Changing a nanobody against a bacterial GIY-YIG nuclease

The binder covers a stretch of beta sheet and neighboring helices on a bacterial GIY-YIG nuclease family protein, a surface that mixes hydrophobic and charged side chains. All structures here are computed, as is every verdict on whether binding rises, falls or holds.

Target: MFYVYVIYSKKFDKIYIGQTMDLEIRLEEHNDGLSNYTKKFIPWELVYSEKADTRSDALRREKQLKSSRGRSFIWNDIIGKDKY

Starting nanobody: QVQLQESGGGLVQAGGSLRLSCAVSGSISDILLMGWYRQAPGKQREFVASIFDSGRTTYRDSVKGRFTISRDNAKNTVYLQMNSLKPEDTAVYYCNAHKAGVIGTDRGYRYWGQGTQVTVSS

Co-folded model of the target and the binder:
């Protein structure tokens, strides 16, 4: 099982979009400072995920979410809605 | 749809304990992560604790060692045991559930309960 995911750092108002086979381990790695970019903005919370049976589908979706339209969806529809 | 119903809030003296419950109903497949958030008057909602379906837990530093999140999969219920309560723990506590989407089919979603009031008097 493959996941595309979005994590949010409320303290720094940052997002990170990634792909993994294990959301639990990957979120822990981010919050343990084991990734160069994301260690700068700890703490992170998981705010969105989607799953797929194949790695290629997860990678394609990751690219879509990293696009301008994908980032607008994340900021407006996911993070914006959580403030209510 | 997923429905979340919190219970177990109330008034307690400092040093006391409360156990919050969150009953989960509806379409509960693909719930990966459940958690508790809290919001005091005039403040932003803040993370308290979370639990993955595997049982792995995460806590806000200020509650670590005092609060325990747990899960009863047979009852579809998540608990927050709150010990050694302090006045600064006073807030509305919200249960939260994270549902993964399916690429090409459904978007993911985060569900929230209506909240339960916890008041800790000195």
């Amino acid at each position: 099982m493959f996941y595309v995911y979005v994590i949010y750092s409320k303290k720094f108002d940052k997002i990170y979009i990634g792909q993994t086979m294990d959301l639990e381990i990957r979120l822990e790695e981010h919050n343990d400072g084991l990734s160069n970019y994301t260690k700068k903005f700890i703490p992170w919370e998981l705010v969105y995920s989607e799953k797929a049976d194949t790695r290629s589908d997860a990678l394609r979706r990751e690219k879509q979410l990293k696009s301008s339209r994908g980032r607008s969806f994340i900021w407006n529809d996911i993070i914006g809605k959580d403030k209510y | 749809q997923v429905q979340l119903q919190e219970s177990g809030g109330g008034l307690v003296q400092a040093g006391g304990s409360l156990r919050l419950s969150c009953a989960v109903s509806g379409s509960i497949s693909d719930i990966l992560l459940m958690g508790w958030y809290r919001q005091a008057p005039g403040k932003q909602r803040e993370f308290v604790a979370s639990i993955f379906d595997s049982g792995r837990t995460t806590y806000r530093d200020s509650v670590k060692g005092r609060f325990t999140i747990s899960r009863d999969n047979a009852k579809n219920t998540v608990y927050l045991q709150m010990n050694s309560l302090k006045p600064e723990d006073t807030a509305v506590y919200y249960c939260n559930a994270h549902k993964a989407g399916v690429i090409g089919t459904d978007r993911g979603y985060r569900y929230w309960g209506q909240g339960t009031q916890v008041t800790v008097s000195s």

Numbering is sequential along each chain, without an antibody scheme. Every change is in the binder and is made to the parent, the best design so far, initially the starting nanobody.

How does F52N/H98L fare against the parent? Prediction: much worse. In the parent, F52 in CDR2 rests on target helix residues E24 and L27, while H98 in CDR3 lies along target L46, V47 and Y48 and hydrogen-bonds to S49. The variant has no reliable pose, and either lost ring could be responsible.

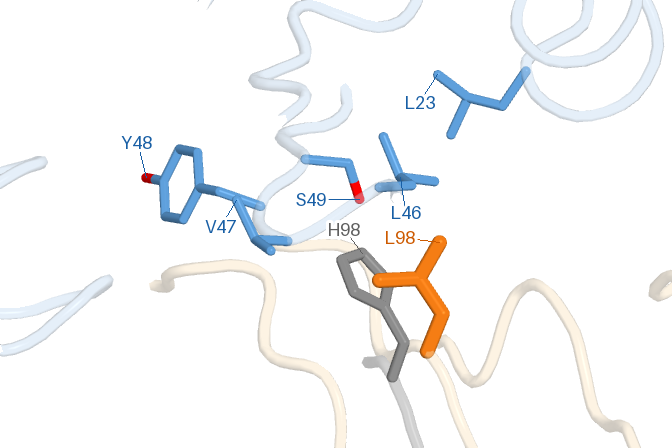
H98L near target L46 to S49, with the old side chain gray, the new one orange and target residues blue. These views use one predicted model apiece and draw its polar contacts as dashes; the text follows the consensus of the predictions, so the two can differ.

Does H98S weaken binding? Prediction: yes, greatly. No convincing complex emerges. Serine can hydrogen-bond, but is probably too short to replace histidine's packing along the target strand.

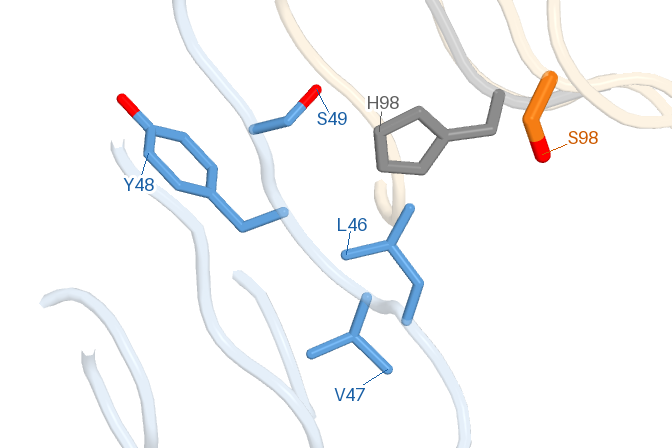
H98S with target L46, V47, Y48 and S49.

Is I103D/R107I worth synthesizing for tighter binding? Prediction: no, it probably binds far worse. In CDR3, I103 nestles among target V4, E50, K51, A52 and R61, while R107 touches target F73 and forms a salt bridge with D77. Putting charge in the first site and removing it from the second leaves no dependable pose; either could be the cause.

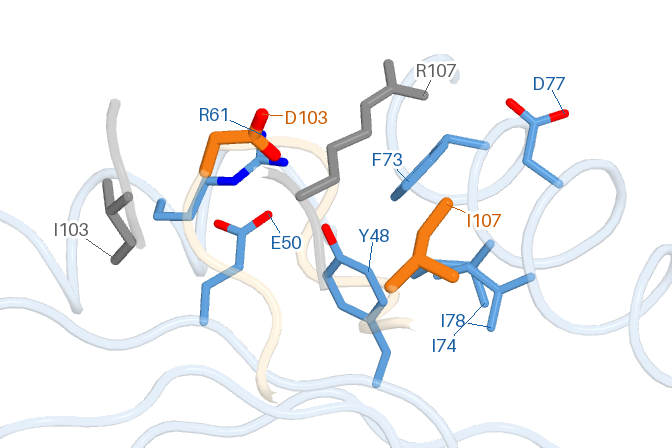
I103D/R107I overlaid on the parent's pose, near target E50, R61, F73 and D77.

Does the nanobody bind better with R107D? Prediction: no, much worse. The model cannot place it confidently. A short acid replaces the salt-bridging arginine and is plausibly repelled by target D77.

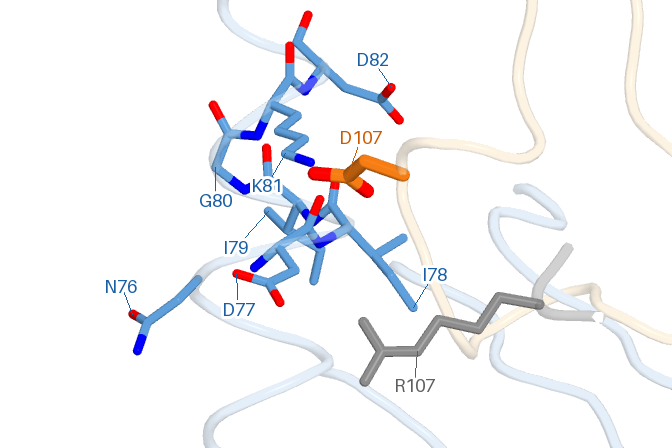
R107D overlaid on the parent's pose, near target D77, I78 and D82.

Is the binder improved by L32N/I103N? Prediction: it appears not; binding worsens sharply. In CDR1, L32 only grazes the target, whereas N32 hydrogen-bonds to target S49. N103 keeps the backbone bond to target K51 and touches A52 and R61, but loses isoleucine's packing on V4, E50 and K51. Binder A100 and V102 also lose their packing. A looser CDR3 may outweigh the new bond.

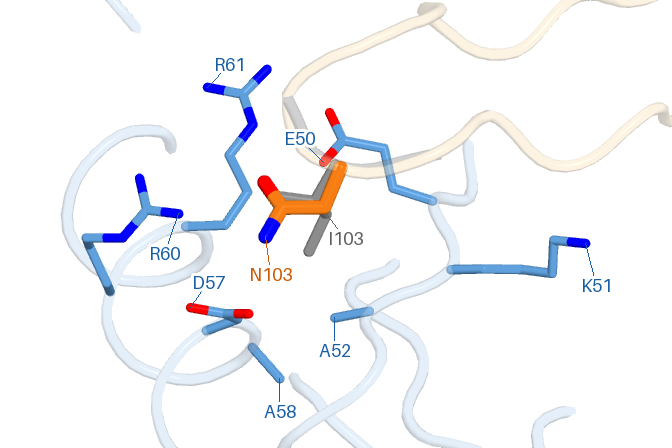
I103N with target E50, K51, A52 and R61.

How does F52L compare with the parent? Prediction: it fares far worse. Its placement is uncertain. Leucine stays hydrophobic, so the patch at target E24 and L27 may need a broad, flat ring.

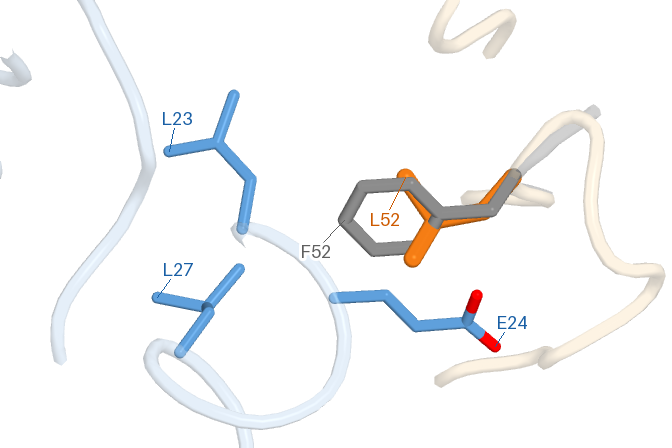
F52L overlaid on the parent's pose, near target L23, E24 and L27.

Does R56K/G101H weaken binding? Prediction: yes, it does. R56 in CDR2 forms salt bridges with target E24 and E28; lysine touches both but bridges only to E28. In CDR3, H101 retains glycine's backbone bonds to target S49 and K51 and adds packing on E50. Despite some gains elsewhere, binder V102 and I103 lose their hold on target K51. Either change could account for the decline.

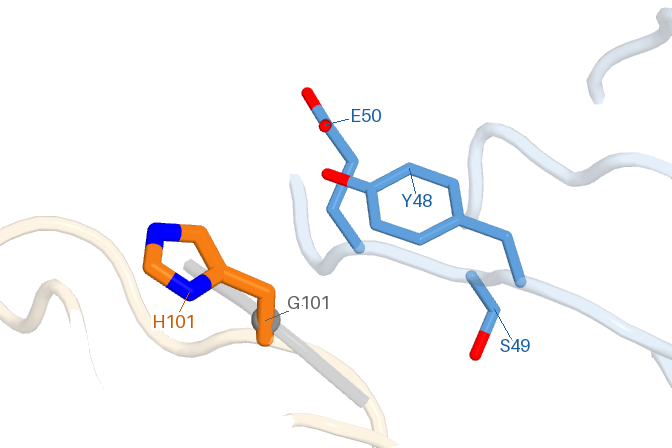
G101H with target Y48, S49 and E50.

Is G108D worth making for tighter binding? Prediction: no, it likely binds much worse. G108 in CDR3 hydrogen-bonds through its backbone to target Y48. The variant lacks a trustworthy pose, perhaps because so close an approach leaves no room for aspartate.

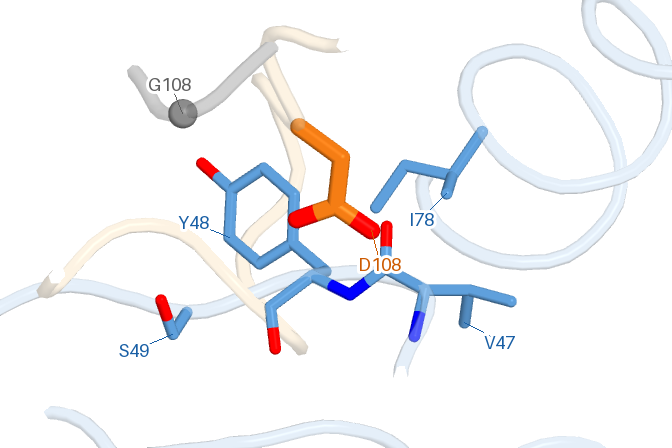
G108D overlaid on the parent's pose, near target V47, Y48, S49 and I78.

Is the target bound better with F52I? Prediction: no, far worse. No reliable arrangement is found. Like leucine, branched isoleucine seems a poor substitute for a ring against target E24 and L27.

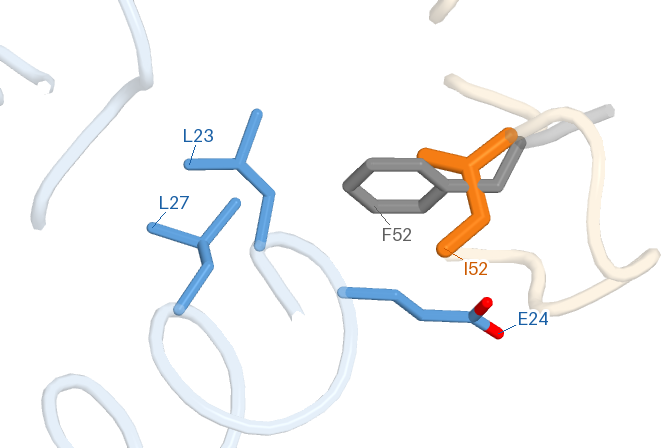
F52I overlaid on the parent's pose, near target L23, E24 and L27.

Does L33R/I103S improve the binder? Prediction: apparently not; binding drops steeply. L33 in CDR1 sits against target L46, and I103 fills the niche by target V4 and A52. Both hydrophobic side chains give way to polar ones, and the pose becomes uncertain, though the blame cannot be divided.

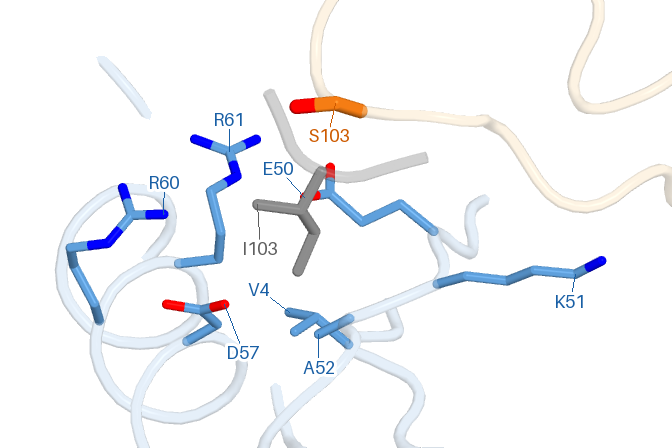
I103S with target V4, K51, A52 and R61.

How does G101D fare beside the parent? Prediction: much worse. No credible pose results. Glycine's backbone pairs with target S49 and K51, and an aspartate here might crowd the strand or repel target E50.

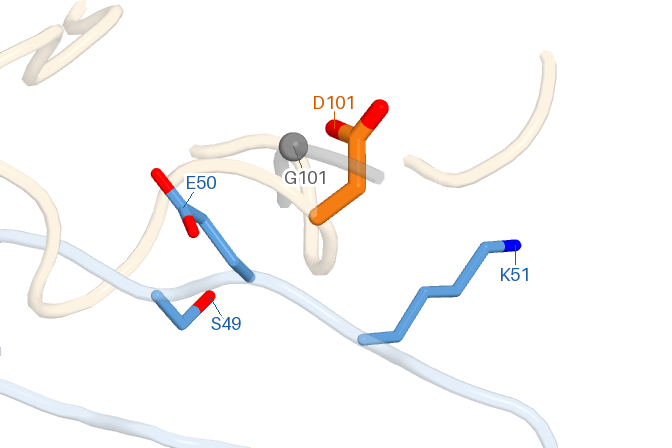
G101D overlaid on the parent's pose, near target S49, E50 and K51.

Does A100L/V102R weaken binding? Prediction: no, it strengthens it. In CDR3, A100 touches only target S49, while leucine also reaches Y3, E50 and K51. R102 lies against target K51 as valine does, but brings like charges together. The wider leucine packing is a plausible source of the gain, although neither change is tested alone. This variant becomes the parent.

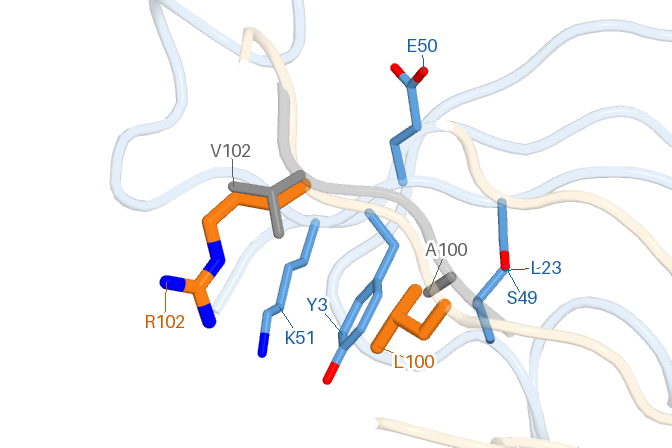
A100L/V102R with target Y3, S49, E50 and K51.

Is F52I/D106Y worth synthesizing for a tighter grip? Prediction: no, it probably binds far worse. D106 in CDR3 merely brushes target E50, and the ring at binder position 52 is removed again. With no dependable pose, tyrosine's effect is unclear, since F52I alone is just as disruptive in the earlier parent.

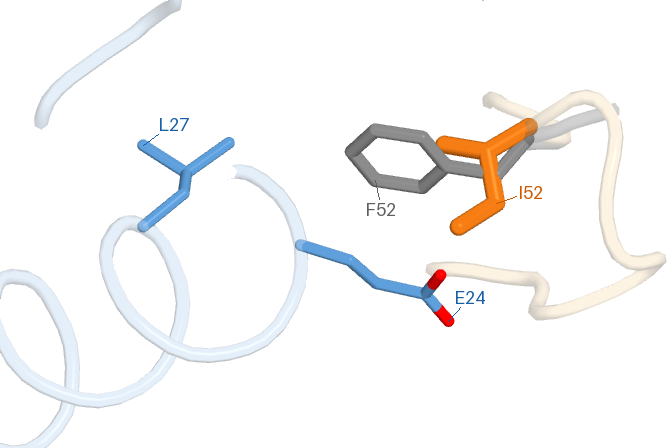
F52I overlaid on the parent's pose, near target E24 and L27.

Does the nanobody bind better with R56Y/H98F? Prediction: no, much worse. The model settles on no convincing complex. Tyrosine cannot make R56's salt bridges to target E24 and E28. Phenylalanine keeps a ring but cannot make H98's hydrogen bond, which in this parent goes to the backbone of target L46. Either loss may matter.

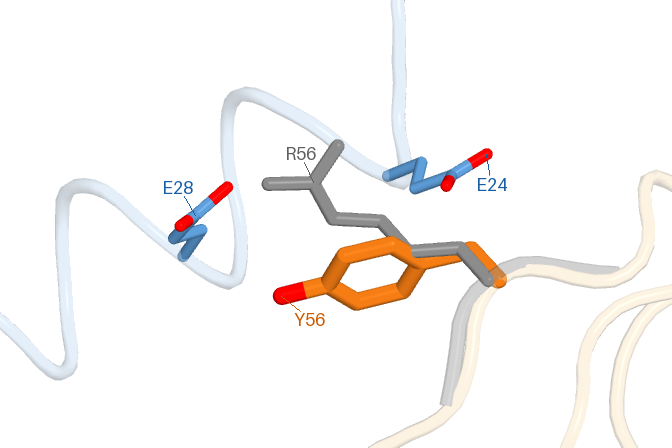
R56Y overlaid on the parent's pose, near target E24 and E28.

Is the binder improved by G101P? Prediction: it appears not; binding falls greatly. Its pose is unreliable. Proline restricts the backbone and lacks an amide hydrogen, which probably disrupts pairing with target S49 and K51.

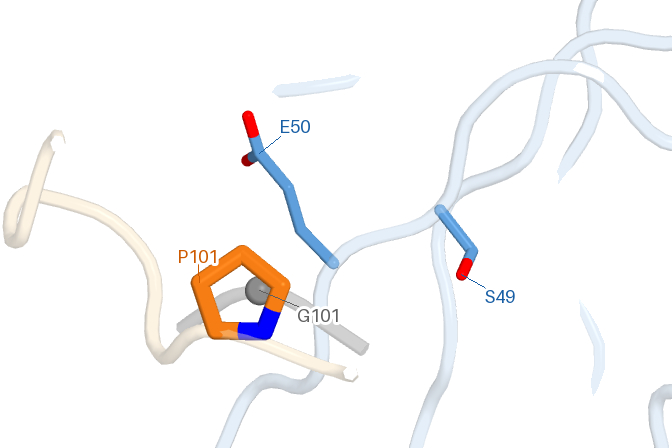
G101P with target S49 and E50.

How does F52W fare against the parent? Prediction: better. Tryptophan keeps the contacts with target E24 and L27 and extends to L23, although framework Q44 of the binder loses touch with target K10. A larger aromatic face seems to suit this helix, consistent with the poor showing of non-aromatic replacements. This variant becomes the parent.

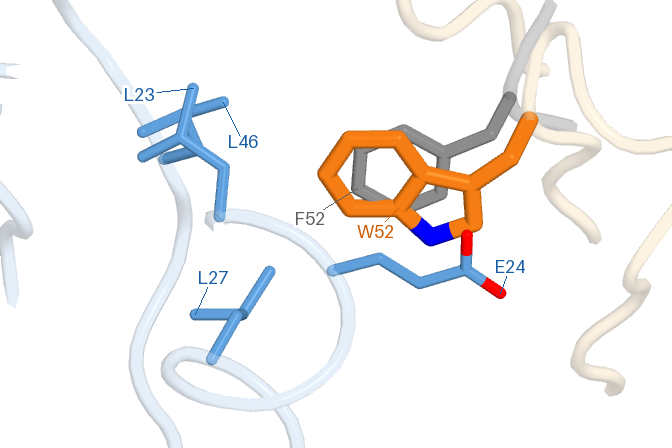
F52W with target L23, E24, L27 and L46.

Does R107K weaken binding? Prediction: no, binding looks about the same. Lysine lies against target Y48 and F73, as arginine does in this parent, but loses the salt bridge to D77. A long, positive side chain may therefore matter more than that particular bridge. The parent keeps R107.

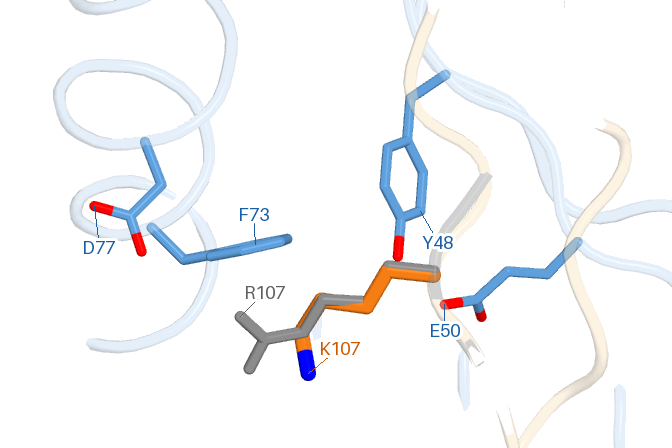
R107K with target Y48, E50, F73 and D77.

The best design carries F52W/A100L/V102R and is predicted to bind far better than the starting nanobody, with a confidently modelled interface.

Final nanobody: QVQLQESGGGLVQAGGSLRLSCAVSGSISDILLMGWYRQAPGKQREFVASIWDSGRTTYRDSVKGRFTISRDNAKNTVYLQMNSLKPEDTAVYYCNAHKLGRIGTDRGYRYWGQGTQVTVSS

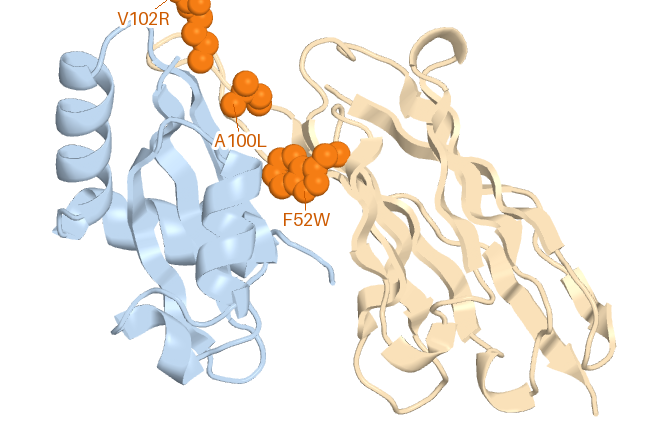
The whole final complex, with the target pale blue, the binder pale orange and side chains that differ from the start as orange spheres.

The predictions favor a CDR3 that pairs its backbone with the target strand at S49 and K51, with glycine at binder positions 101 and 108. Around that pairing they favor histidine at 98, able both to pack and to hydrogen-bond, and leucine at 100, reaching target Y3, judged together with R102. Hydrophobic I103 also looks valuable, though it is never changed alone. Binder position 107 suits arginine or lysine beside target Y48, F73 and D77.

On the target helix bearing L23, E24 and L27, the predictions favor a large aromatic at binder position 52, tryptophan above phenylalanine. They more tentatively support keeping R56 opposite target E24 and E28. They disfavor aliphatic side chains at 52, serine at 98, proline at 101, and aspartate at 101, 107 or 108.